Interviewer: What is the target, and where does the binder sit?

Designer: The target is the enzyme N(4)-acetylcytidine amidohydrolase. The binder is a nanobody, modelled against a site where helices, strands and loops bring hydrophobic and charged side chains together. Every structure and outcome here is a prediction, unconfirmed by experiment.

Interviewer: The target sequence is: MLTKITFFERFEQDILSGAKTITLRNEAESHVFAGQILPVSTFEADRWFCDIKVIEVVPVLFSALTEQHAAQENMTLPELRRVIQEIYPGLEQLFQIHFCVVNTRAHPIN

The starting nanobody is: QVQLQESGGGLVQPGSSLRLSCAASGFTFDNYDMHWVRQAPGKGPEWVSSISWDGSTTNYATSVKGRFSISRDNPSKTLYLQMNSLRPEDSAVYYCAAVPAGLLDGPSIIYAYRGQGTQVTVSS

Backbone model:
Amino acid sequence: MLTKITFFERFEQDILSGAKTITLRNEAESHVFAGQILPVSTFEADRWFCDIKVIEVVPVLFSALTEQHAAQENMTLPELRRVIQEIYPGLEQLFQIHFCVVNTRAHPIN
Amino acid sequence: QVQLQESGGGLVQPGSSLRLSCAASGFTFDNYDMHWVRQAPGKGPEWVSSISWDGSTTNYATSVKGRFSISRDNPSKTLYLQMNSLRPEDSAVYYCAAVPAGLLDGPSIIYAYRGQGTQVTVSS
């Protein structure tokens, strides 16, 4: 079970604004559940910037990726398939995690 | 198509300096945060440093902080890594990586979405 989730700094503003509410992860990073609250940090600085609530986790077969998934990556579908196989050689299933931001303030000192 | 070409590696003695370059093409370089990663023989990959799209924010792994300096030149679509006070443990193939926008947004992407690499060997 994940106790935190990490994104590159470039996604911080889109997450905070609500423009980014979906992530695709492999099985190892998919052990979350609907209703779970997770602290979110940047990868580069390991800096907390918000908490999210997991809305749902939807398995997505690699073979079932669509032009819509590719458009969200600013790629063609063949490009998306190639990039995923470079990142995760032989991967057959991804997990789409839907989330919303629930807290942007650091924990109180009390 | 995204193309990344690293150069500037070599065989040097401990305490030496090297400057790595990464030439980028096939994407709008100015819109991408850039990273350096390295992989020693028989080891897993290791993140080294990052620089934001406009150069305003830099980050370093603790193992290189104070010795390495990342920079970029957006007009020439080139990323740099200045490596000072090199140590034998810095020996690795060094790769530059661009992080694309979108759903593939976790840390694993920087280990796969990279160039061919340039070898750095620090040996007495």

Numbering runs sequentially along each chain, not by an antibody scheme, and the parent is the best design so far. What happens with Pro107Gly and Ser108Tyr together in the binder's CDR3?

Designer: Predicted binding is weaker. In the parent, Pro107 rests against target Phe43 and Ser108 against target Tyr88, but the variant cannot be placed reliably. Lost rigidity or added bulk could be responsible, and this trial cannot separate them.

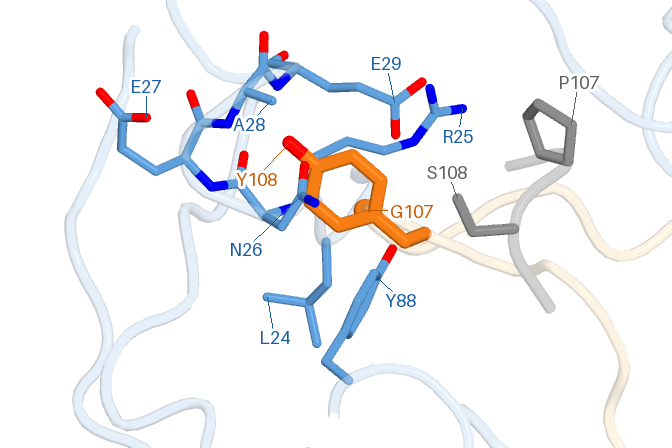
Pro107Gly and Ser108Tyr on the parent's pose near target Arg25 and Tyr88, with old side chains gray, new ones orange and target residues blue. Only one of the repeated predictions is pictured each time, with dashes for its possible hydrogen bonds; the text goes by what most predictions agree on, which may be fewer bonds.

Interviewer: What about Leu104Tyr, in the same loop?

Designer: Computed binding goes down. Leu104 lies against target Glu73 and Ile84, and its backbone hydrogen-bonds to Glu73. The tyrosine's position is uncertain, though its larger ring may not fit the leucine's space.

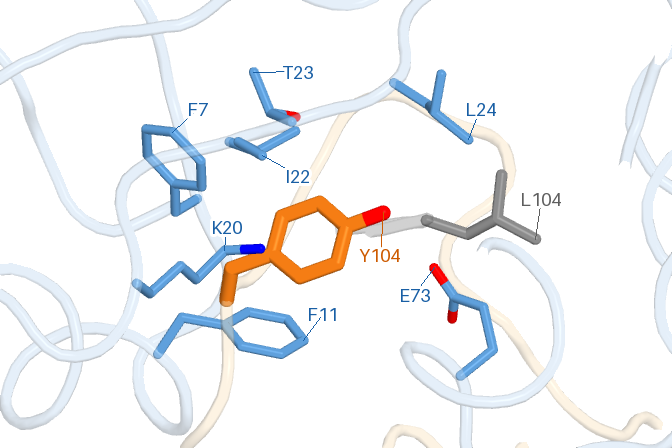
Leu104Tyr on the parent's pose, with target Ile22, Leu24 and Glu73.

Interviewer: And Leu103Gly combined with Leu104Tyr?

Designer: The pair comes out behind in the prediction. Leu103 contacts target Ile22, Leu24, Gln72 and Glu73, while its backbone hydrogen-bonds to Leu24 and Glu73. No dependable arrangement emerges for the variant, so removing a neighboring side chain does not rescue the tyrosine.

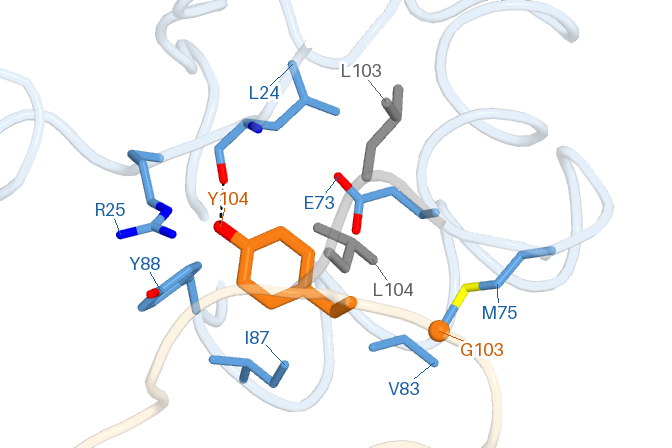
Leu103Gly and Leu104Tyr, with target Leu24, Glu73 and Ile87.

Interviewer: How does Leu103Gly fare alone?

Designer: Predicted binding is reduced, and the binding geometry is unclear. Glycine can still make backbone hydrogen bonds, so the likely costs are lost hydrophobic contact and a floppier loop.

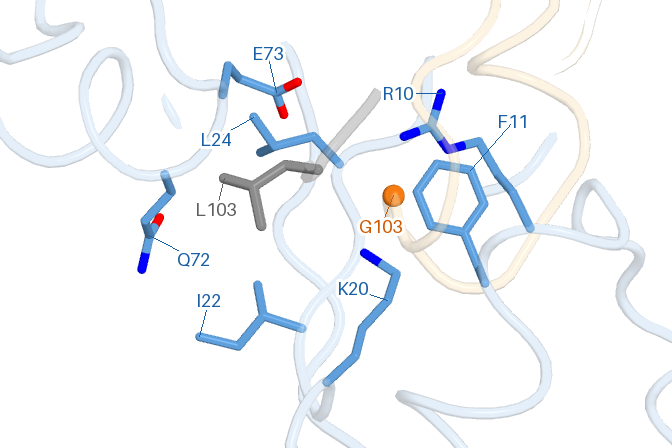
Leu103Gly on the parent's pose, with target Ile22, Leu24 and Gln72.

Interviewer: What does Ile110Trp do, further along CDR3?

Designer: The modelled interface deteriorates. Ile110 nestles against target Phe8 and Phe43. Tryptophan is hydrophobic too, so size or shape is the probable problem, although its contacts cannot be assigned.

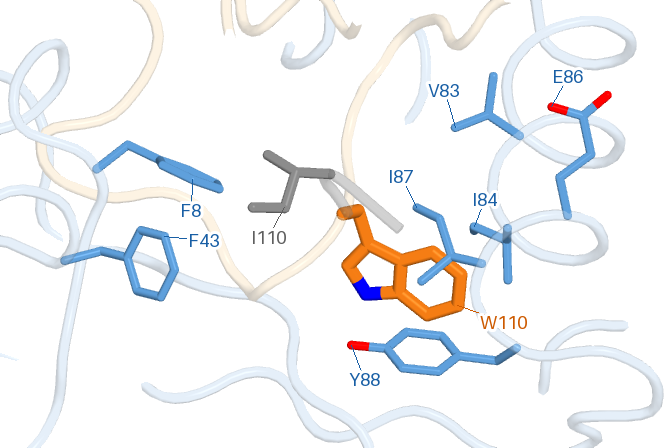
Ile110Trp on the parent's pose, with target Phe8 and Phe43.

Interviewer: And Leu103Asp?

Designer: Computed binding drops, with no trustworthy placement. Aspartate would put a negative charge beside target Ile22, Leu24 and the acidic Glu73. Together with the glycine result, this suggests the position needs a nonpolar side chain.

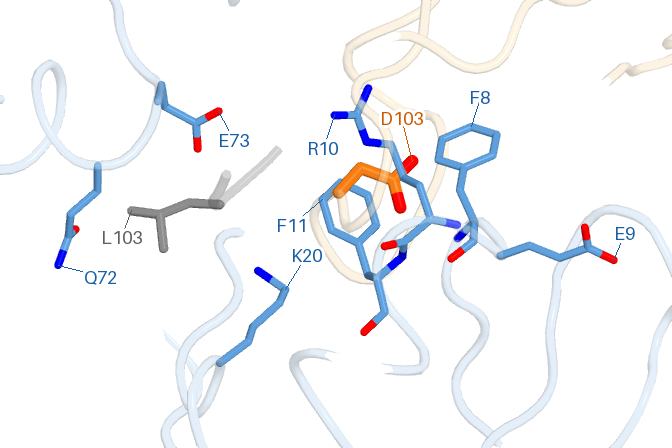
Leu103Asp on the parent's pose, with target Lys20, Gln72 and Glu73.

Interviewer: What about Pro100Gln, early in CDR3?

Designer: It falls behind in the prediction. Pro100 leans on target Met75, while the glutamine's contacts are unresolved. Proline may supply both a nonpolar surface and a useful backbone restraint.

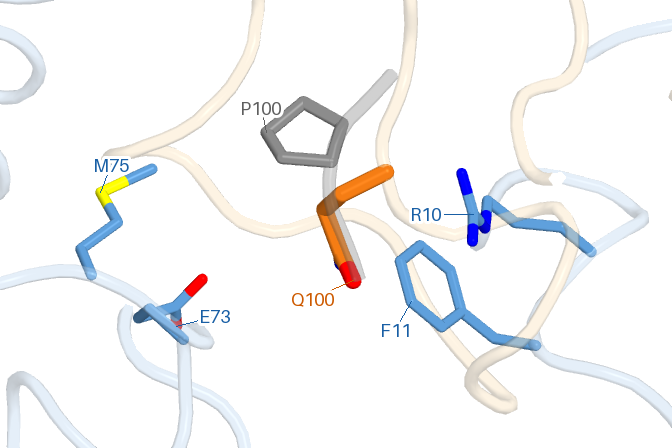
Pro100Gln on the parent's pose, with target Arg10 and Met75.

Interviewer: In CDR1, what does Asp33Tyr do?

Designer: Predicted binding is weaker. Asp33 sits near target Glu44, so removing its negative charge might be expected to help. Yet the variant has no reliable placement, and the contacts do not explain the loss.

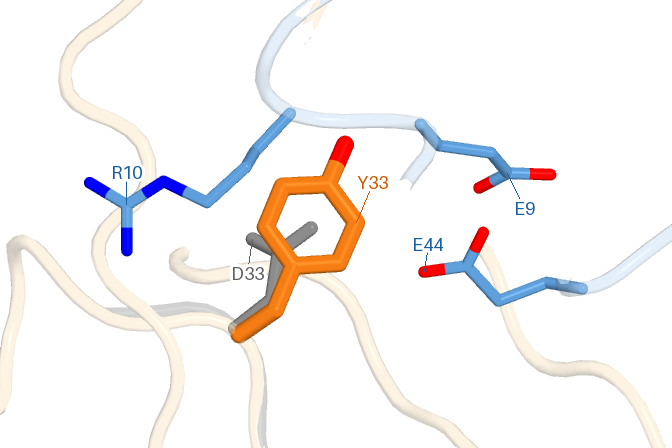
Asp33Tyr on the parent's pose, with target Glu9, Arg10 and Glu44.

Interviewer: And Trp53Asp, in CDR2?

Designer: Computed binding goes up. Trp53 has no consistent partner, whereas Asp53 forms a salt bridge with target Arg10. That charge pairing probably explains the gain, and this variant becomes the parent.

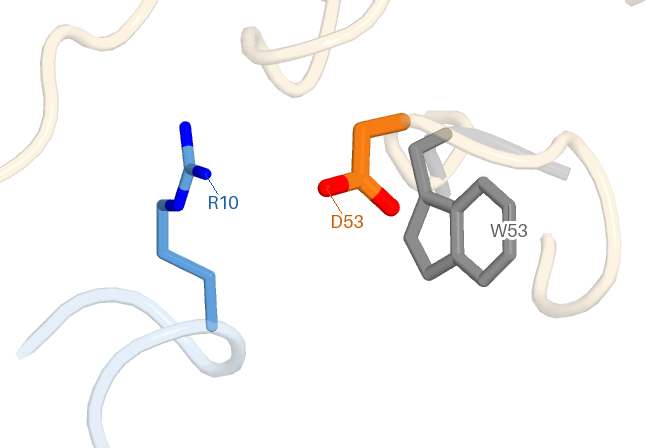
Trp53Asp, with target Arg10.

Interviewer: Back in CDR3, what happens with Gly106Ile?

Designer: The modelled interface deteriorates sharply. Gly106 only grazes target Thr6, Phe8 and Arg25. The isoleucine cannot be located with confidence, but a branched, greasy side chain may suit this partly polar spot poorly.

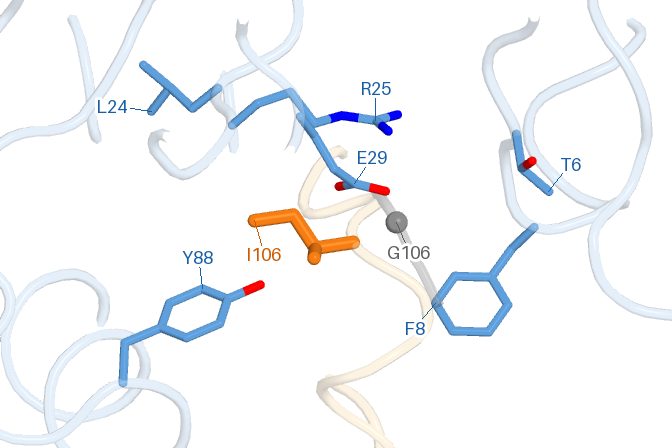
Gly106Ile, with target Thr6, Phe8 and Arg25.

Interviewer: And next door, Pro107Leu?

Designer: Predicted binding is much weaker. In this parent, Pro107 meets target Thr6 and Phe43, and the leucine variant's geometry is uncertain. Since leucine is also nonpolar, proline's compact, rigid ring may be what matters, which fits the earlier pair containing Pro107Gly.

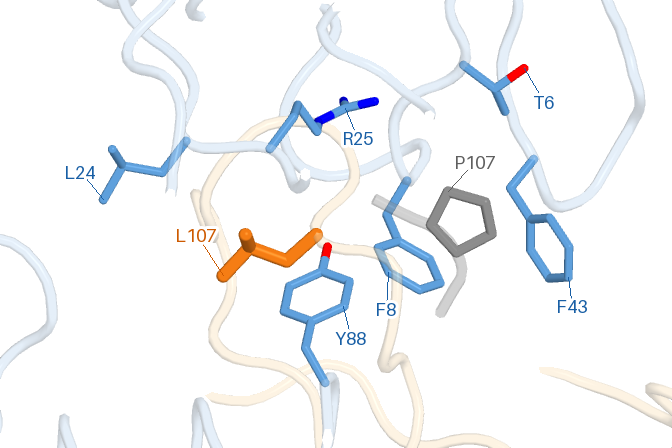
Pro107Leu on the parent's pose, with target Thr6 and Phe43.

Interviewer: What does Asp33Pro do?

Designer: It comes out far behind in the prediction. Asp33 now touches target Arg10 while staying near target Glu44, and the proline's contacts are unknown. With tyrosine also losing here, an acid near that arginine may be worth the repulsion. Proline could also distort CDR1.

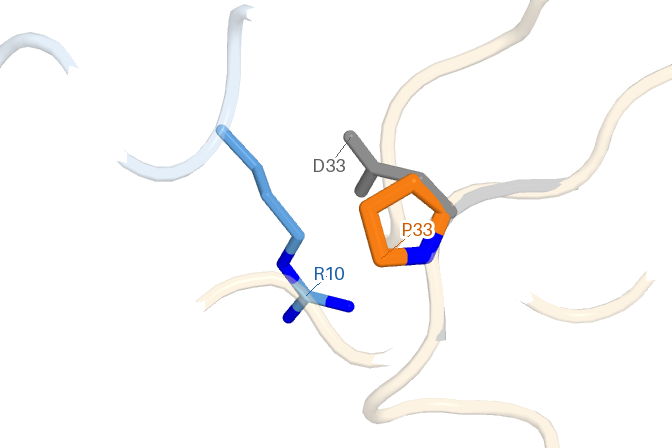
Asp33Pro on the parent's pose, with target Arg10.

Interviewer: How about Pro100Asp?

Designer: Computed binding goes down steeply, leaving no clear arrangement. Pro100 only brushes target Arg10, Phe11 and Met75 in this parent. Both polar replacements lose, and such light contact suggests proline's main job is shaping the loop.

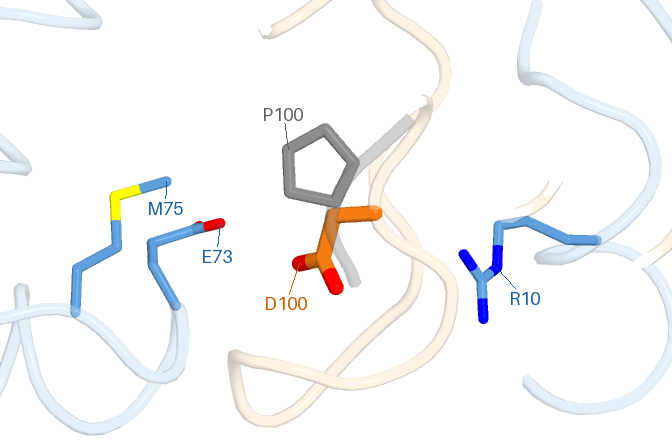
Pro100Asp on the parent's pose, with target Arg10, Glu73 and Met75.

Interviewer: And Tyr111Asp, also in CDR3?

Designer: Predicted binding is greatly reduced. Tyr111 makes just a glancing contact with target Phe43, and the variant's placement is doubtful, so contacts do not explain the size of the loss. The ring may support the nanobody's own loop.

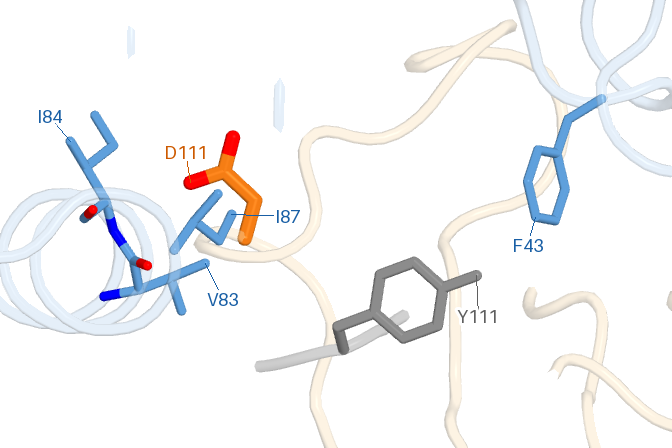
Tyr111Asp on the parent's pose, with target Phe43 and Ile87.

Interviewer: What happens with Gly106Asp?

Designer: The modelled interface improves greatly, and this becomes the parent. Asp106 settles against target Arg25, which glycine only skimmed. The charges are complementary, though no salt bridge is predicted. Elsewhere, binder Pro107 gains contact with target Phe7 and Phe8, and binder Ala101 with target Arg10, while binder Asn31 loses its backbone hydrogen bond to that arginine. A short polar side chain may seat the loop in a way isoleucine cannot.

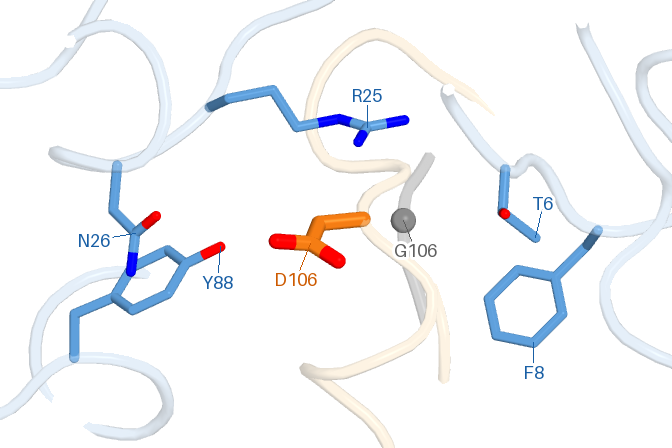
Gly106Asp, with target Thr6, Phe8 and Arg25.

Interviewer: And Gly26Lys in CDR1, together with Asp106Ser?

Designer: Predicted binding is stronger, and both substitutions are kept. Ser106 retains the contact with target Arg25 and adds a hydrogen bond to target Glu29, which aspartate might repel. Gly26 lightly touches target Glu79, whereas Lys26 has no stable partner. Binder Leu104 trades its packing against target Glu73 and Ile84 for Ile87, and binder Tyr113 gains contact with target Val83. Serine has the more visible role, but neither substitution is isolated, so the gain belongs to the pair.

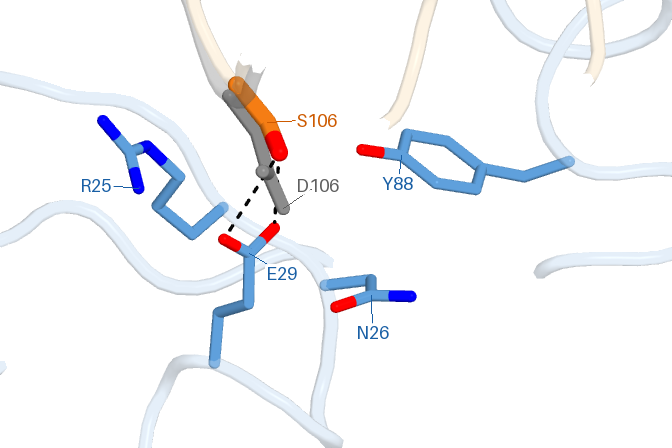
Asp106Ser, with target Arg25 and Glu29.

Interviewer: Which design is best overall?

Designer: The one carrying Gly26Lys, Trp53Asp and Gly106Ser, which comes out far ahead of the start in the prediction and has a confidently modelled interface. Its sequence is: QVQLQESGGGLVQPGSSLRLSCAASKFTFDNYDMHWVRQAPGKGPEWVSSISDDGSTTNYATSVKGRFSISRDNPSKTLYLQMNSLRPEDSAVYYCAAVPAGLLDSPSIIYAYRGQGTQVTVSS

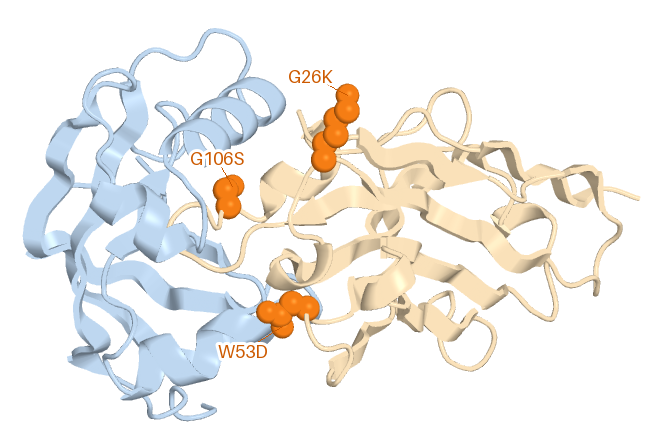
The final complex, with the target pale blue, the binder pale orange and side chains that differ from the start as orange spheres.

Interviewer: So what does this target want from a binder?

Designer: The predictions favor a CDR3 with aliphatic side chains on the hydrophobic patches: Leu103 against target Ile22, Leu104 against target Ile87, and Ile110 against target Phe8 and Phe43. They also favor keeping Pro100, Pro107 and Tyr111, probably for loop shape.

Around that core, they favor acids facing the target's basic residues. Binder Asp33 and Asp53 form salt bridges with target Arg10, and binder Asp105, which no trial varies, pairs with target Lys20 and Arg25. Binder position 106 does best with a small polar side chain near target Arg25 and Glu29.

They argue against large aromatics at binder positions 104 and 110, glycine at 103, isoleucine at 106, and tyrosine or proline at 33. Charge needs careful placement, since aspartate improves predicted binding at 53 and 106 but reduces it at 100, 103 and 111.